# Replacements in a minibinder against a hydrogenase expression/formation protein

The target is a hydrogenase expression/formation protein from Alphaproteobacteria: MSVLELPLVQGLTTRHGMPVLHTLEQAQAGYVLLLLPSHARIHLETPDLAAILPDLLQLGAAHLRGAQPISGAVADAALEAELVRNEGDLSLPALVVLENGQVKANIARMRDWDTYVSRFGALFAPSTTADGEPVV

The starting binder has 67 residues: SEEDRIFLENLLLTYEAGVDGLKQMFKREFGTGQKAPAGLPKAIFYLRRKFEKIEDAYLEEMRRLRQ

This is the structural model for those sequences.
Amino acid sequence: MSVLELPLVQGLTTRHGMPVLHTLEQAQAGYVLLLLPSHARIHLETPDLAAILPDLLQLGAAHLRGAQPISGAVADAALEAELVRNEGDLSLPALVVLENGQVKANIARMRDWDTYVSRFGALFAPSTTADGEPVV
Amino acid sequence: SEEDRIFLENLLLTYEAGVDGLKQMFKREFGTGQKAPAGLPKAIFYLRRKFEKIEDAYLEEMRRLRQ
């Protein structure tokens, strides 16, 4: 059975309207939370991430407060394999945070909620340059 | 092996149904106009721990039988 056939993953791609991405060029605007669902190996954490991805989008949107759009997506097997290689043998399932089509960060495996809050706070915080102030 | 694959696939589907059930329960209790972000991930974590123990027990037994 394909991991994309899991009911919680199908919920992402149908009910939540999240595309299946084949290349990073499909994620060219704003932030994308990209699920790498572990196409090659069965993993119990895949349903976990699929279940909370909509909540993670809400968390990211709350940090961004409309400054940039944020959406969700699911990687196909080829894109997942590419990202595993390019991100240092990334442990799966995982989330990859894309900003304007480029990998900004990855979070390997299912983490506790406090970890996502901390990581998203850092990732989506207003950029502070040497002379700049945070944008609130 | 094929037997291991079938077991693990069925375990995954059973677990997935449990996660979906937890999601529906939390949505029913907290979902009207409010998110339930911390409670659901915690409940899922506890469920997964139980299923990981089942997975480990199965694989260890099959390893023993194949020696």

Every structure and outcome here is a computed prediction, and none has been confirmed by experiment.

1. The first step makes two replacements in the binder's first helix, R5→L and Y15→E. R5 only grazes target I42, while Y15 lies against target L44, P47 and D48 and hydrogen-bonds to D48. The variant ranks far lower than the start, which remains the running best. No reliable bound arrangement emerges. Glutamate would put a negative charge beside D48, a plausible cause, though the two replacements are not tested apart.

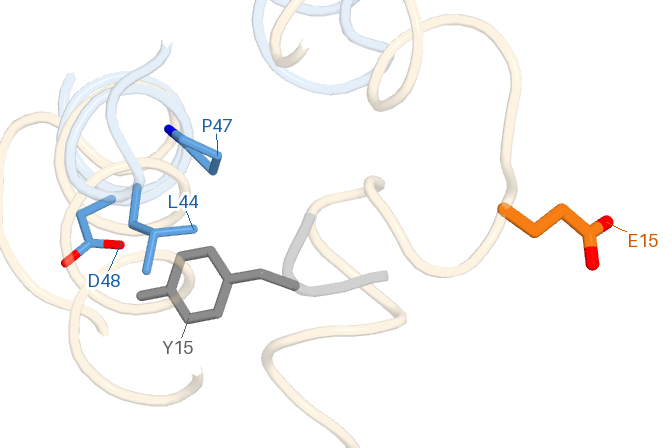
Y15→E overlaid on the earlier pose near target L44, P47 and D48, with the old side chain gray, the new one orange and target residues blue. Only one of the repeated predictions is pictured each time, with dashes for its possible hydrogen bonds; the text follows the consensus of the predictions, so the two can differ.

2. We turn to the second helix for P37→K, where the proline rests on target W113. This design is predicted to bind much more tightly and becomes the running best. The lysine keeps the W113 contact, reaches target D55 and hydrogen-bonds to target Q58. Its long, positively tipped chain probably suits a tryptophan with an acidic neighbor, and removing proline may also help the helix.

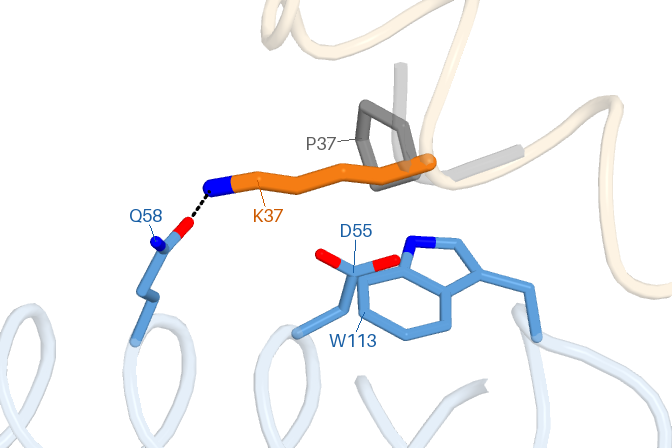
P37→K with target D55, Q58 and W113.

3. Next come E16→T and D20→T together. E16 touches target P7, L8 and P47 and hydrogen-bonds to the backbone of that leucine, which D20 also contacts. The pair ranks higher, and both are carried forward. T16 loses the hydrogen bond but adds target L6, while T20 only brushes target L8. Elsewhere, the binder's own L8 meets target I42, and binder V19 leaves target P47. Small, uncharged residues may suit this nonpolar patch better, but neither replacement can take the credit alone.

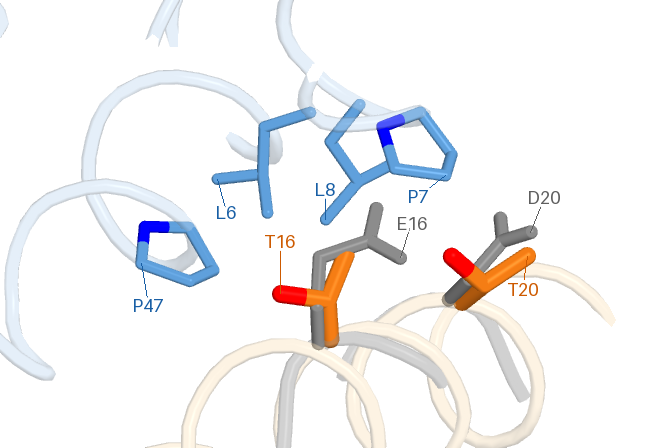
E16→T and D20→T with target L6, P7, L8 and P47.

4. R48→K changes an arginine in the second helix that leans on target L44 and E45 and forms salt bridges with E45 and D48. Predicted binding is much weaker, and the binder cannot be placed with confidence. Lysine keeps the charge, so the likely loss is arginine's broad, forked tip, which can engage two carboxylates at once.

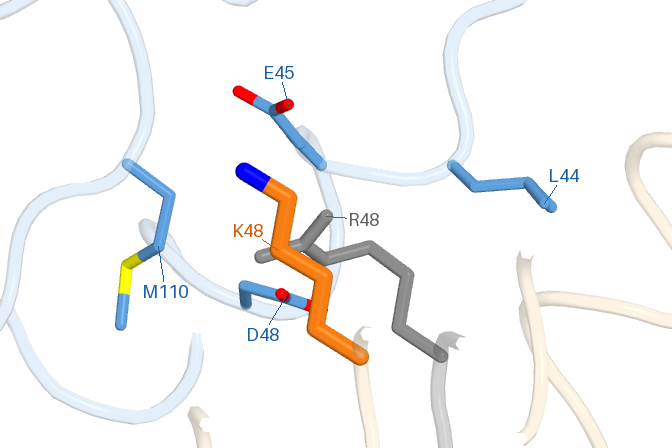
R48→K on the earlier pose, with target L44, E45, D48 and M110.

5. Back on the first helix, we have E9→M. In the running best, this glutamate touches target M1 and hydrogen-bonds to its backbone. The variant ranks far lower and yields no dependable complex. Methionine lacks the carboxylate that accepts that bond, which may explain the drop.

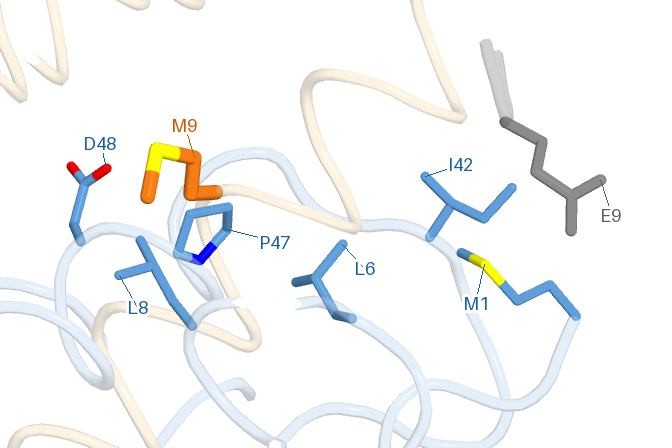
E9→M on the earlier pose, with target residues including M1, L6 and I42.

6. E55→F alters a second-helix residue that has only a glancing contact with target L44. The design is predicted to bind much more weakly. The phenylalanine finds no consistent partner on the target, and the contacts do not explain so large an effect.

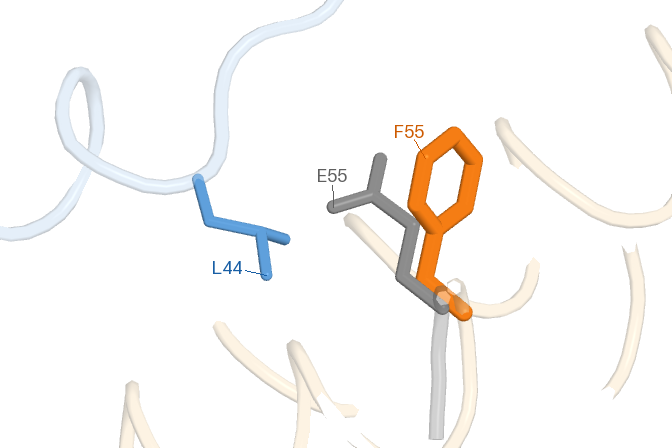
E55→F beside target L44.

7. A38→L enlarges a second-helix side chain that just reaches target W113. It ranks far below the running best. Leucine makes no more of W113 than alanine does, and binder K23 moves away from the like-charged target R15. Neither observation accounts for the loss.

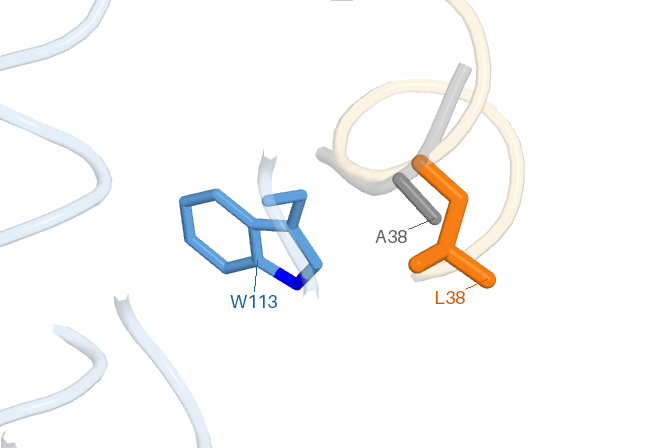
A38→L beside target W113.

8. Further along that helix is I44→K, where the isoleucine sits against target D48. The variant is expected to bind much more weakly, and its position on the target is uncertain. Lysine could in principle pair with aspartate, but this spot may be too enclosed to repay the cost of stripping water from another charge.

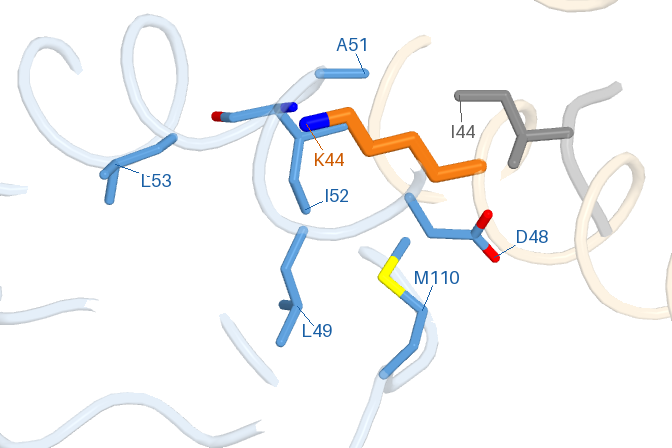
I44→K on the earlier pose, with target residues including D48, A51, I52 and M110.

9. F51→D exchanges a second-helix ring, in light contact with target L44, for a short acid. The ranking falls far lower, with no trustworthy model of the complex. So faint a contact hardly explains this. The ring may support the binder's own fold, and aspartate is also a poor helix former.

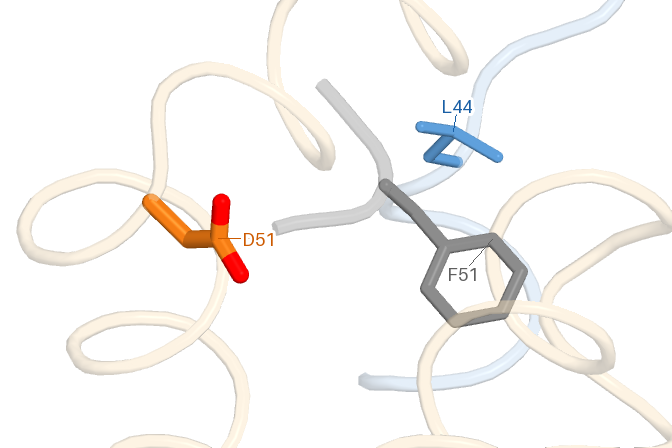
F51→D on the earlier pose, beside target L44.

10. This step combines E9→R and K23→L in the first helix. E9 hydrogen-bonds to the backbone of target M1, and K23 to that of target A51, while also lying near target R15. The pair is predicted to bind much more weakly and has no well-defined placement. Both backbone bonds are presumably lost, though we cannot say which replacement costs more.

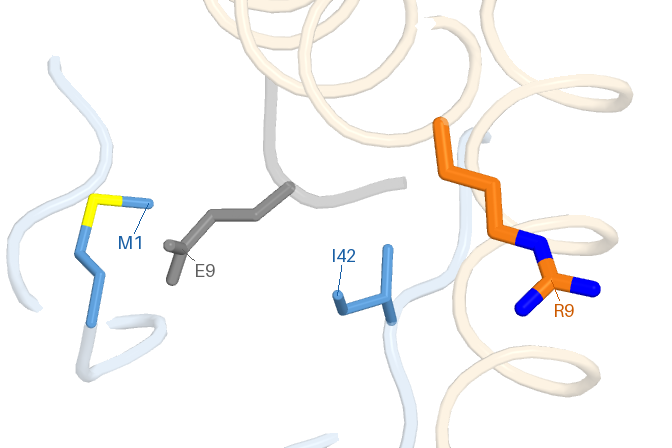
E9→R on the earlier pose, with target M1 and I42.

11. Now E9→K comes with L12→S. E9 holds target M1, and L12, a helical turn away, nestles among target L6, I42, L44 and P47. This variant ranks far lower, and its contacts cannot be read reliably. The reversed charge at position 9, the much smaller side chain at position 12, or both could be responsible.

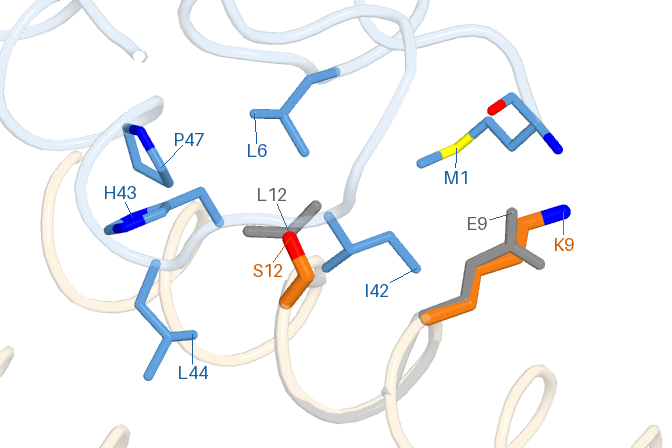
L12→S and E9→K on the earlier pose, with target residues including M1, L6, I42, L44 and P47.

12. Y15→H puts a smaller ring in place of the tyrosine that covers target L44 and P47 and hydrogen-bonds to D48. Binding is predicted to be much weaker, with no settled pose. Histidine can donate a hydrogen bond, but it is probably too short to reach D48 while covering the same surface.

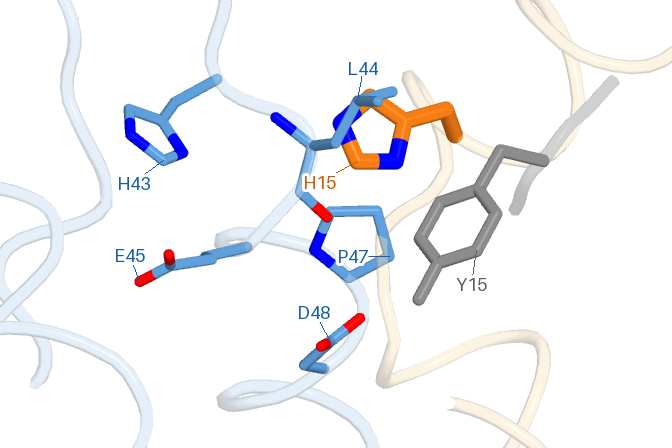
Y15→H on the earlier pose, with target residues including L44, P47 and D48.

13. L12→F and Y15→V change two binder neighbors that share target L44 and P47. L12 also meets target L6 and I42, and Y15 bonds to target D48. Together the replacements rank far lower, leaving the bound arrangement unresolved. Valine has neither ring nor hydroxyl, and phenylalanine may crowd the leucine's site, but their effects cannot be separated.

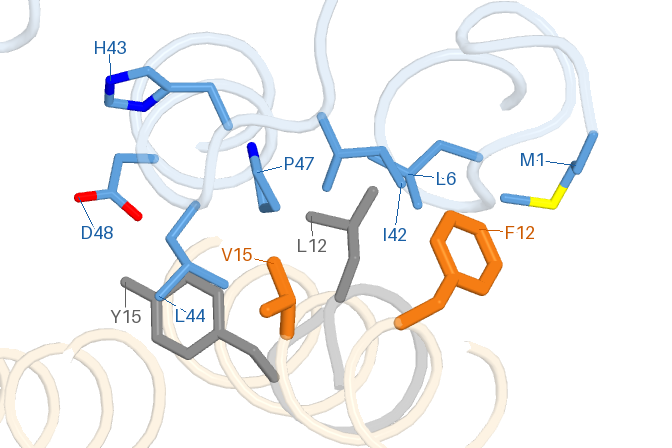
L12→F and Y15→V on the earlier pose, with target residues including L6, I42, L44, P47 and D48.

14. With Y15→R, a positive side chain replaces the tyrosine facing target L44, P47 and D48. The design is predicted to bind much more weakly, and no convincing complex appears. A charge complementary to D48 apparently cannot substitute for a rigid ring and its well-placed hydroxyl.

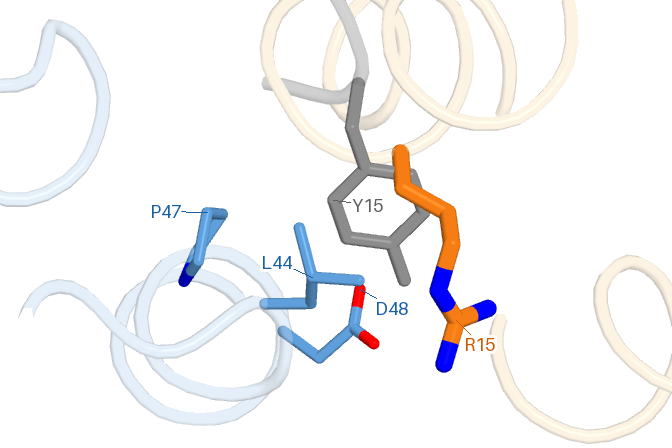
Y15→R with target L44, P47 and D48.

15. P41→V replaces a second-helix proline that touches target W113. It ranks higher and becomes the running best. Valine contacts target M110 and D112 as well as W113. Nearby, binder Q34 now rests on W113 and hydrogen-bonds to it, and binder K37 forms a salt bridge with target D55. Binder K23 is also no longer close to target R15. Valine restores the backbone NH that proline lacks, so a more regular helix and broader packing may both help seat this stretch.

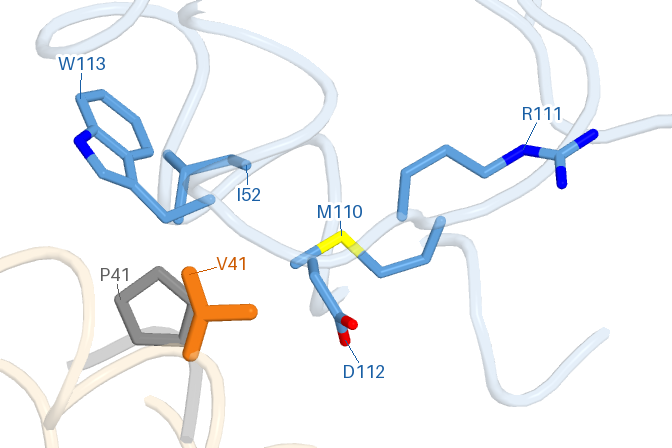
P41→V with target I52, M110, R111, D112 and W113.

16. Y15→M brings a flexible, nonpolar chain to the tyrosine's place against target L44, P47 and D48. The variant ranks far lower and cannot be positioned reliably. Hydrophobic character alone seems insufficient here, since methionine supplies neither the flat ring nor a hydrogen-bond donor for D48.

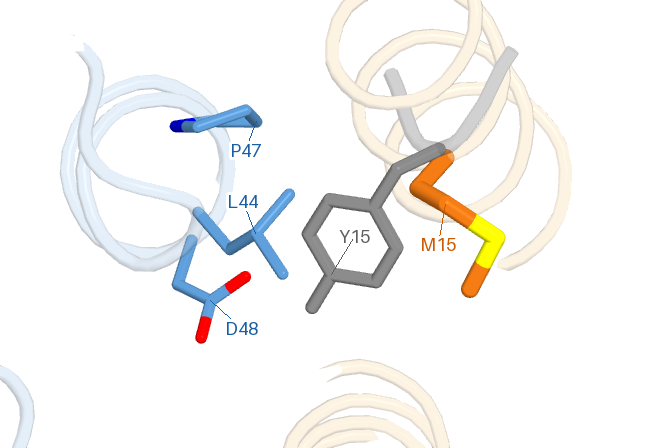
Y15→M on the earlier pose, with target L44, P47 and D48.

17. I44→L swaps the isoleucine against target D48 for its isomer. The ranking is about the same, so the running best keeps isoleucine. Leucine preserves the D48 contact, and binder V19 regains target P47. Set beside the lysine in step 8, this suggests that nonpolar bulk matters more here than exact branching.

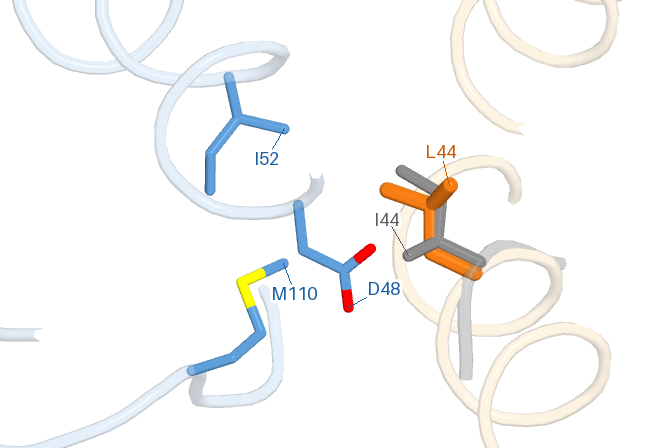
I44→L with target D48, I52 and M110.

18. L12→Q introduces an amide where leucine meets target L6, I42, L44 and P47. Predicted binding is essentially unchanged, and the replacement is not kept. Glutamine gives up L44 but retains the others and hydrogen-bonds to the backbone of target H43, while binder E9 gains packing against target M1. The new bond may offset the lost nonpolar contact.

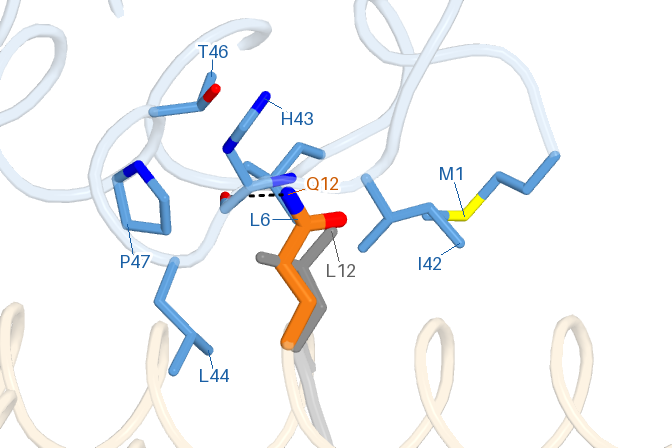
L12→Q with target residues including L6, I42, H43, L44 and P47.

19. L12→I moves the branch point of that same leucine, amid target L6, I42, L44 and P47. It ranks about level with the running best, which stays as it is. Isoleucine reaches the same partners, while binder E9 gains packing against target M1 and binder T16 loses target L6. The site appears to accept either shape.

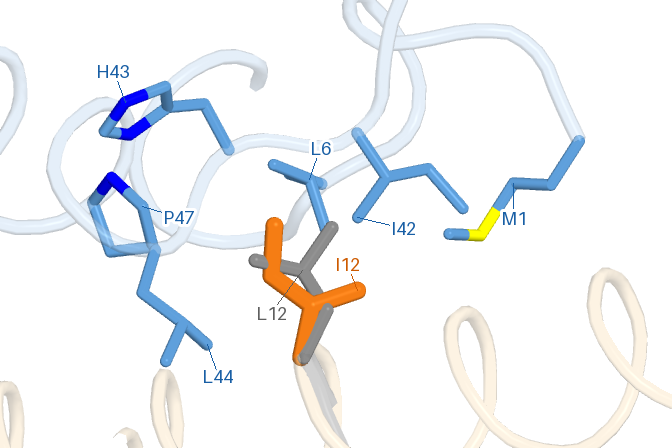
L12→I with target residues including M1, L6, I42, L44 and P47.

The best design overall is the one from step 15, which carries E16→T, D20→T, P37→K and P41→V. It is predicted to bind much more tightly than the start, and its interface is modelled with confidence.

Its sequence is: SEEDRIFLENLLLTYTAGVTGLKQMFKREFGTGQKAKAGLVKAIFYLRRKFEKIEDAYLEEMRRLRQ

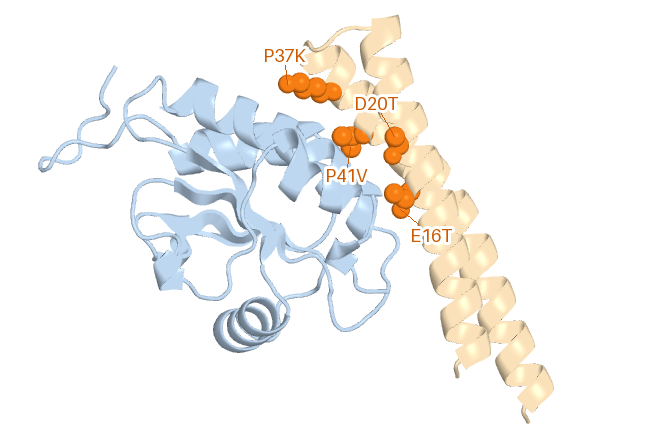
The whole final complex, with the target pale blue, the binder pale orange and the side chains that differ from the start as orange spheres.

So what does this target want from a binder? Around target L44, E45, P47 and D48, the predictions favor tyrosine at binder position 15, offering both a ring and a hydrogen bond, and arginine at 48, bridging the two acids. They favor isoleucine or leucine at binder position 44, and a medium-sized side chain at 12, where leucine, isoleucine and glutamine rank alike. Toward the target's N-terminus, they favor glutamate at binder position 9 for the backbone of target M1, and threonines at 16 and 20, tested only as a pair. Around target W113, they favor lysine at binder position 37, reaching target D55 and Q58, and valine at 41, reaching target M110 and D112.

The predictions argue against prolines at binder positions 37 and 41, lysine at 44 or 48, methionine at 9, and histidine, arginine or methionine at 15. They also disfavor A38→L, F51→D and E55→F, a reminder that a residue making little contact with the target is not necessarily free to change.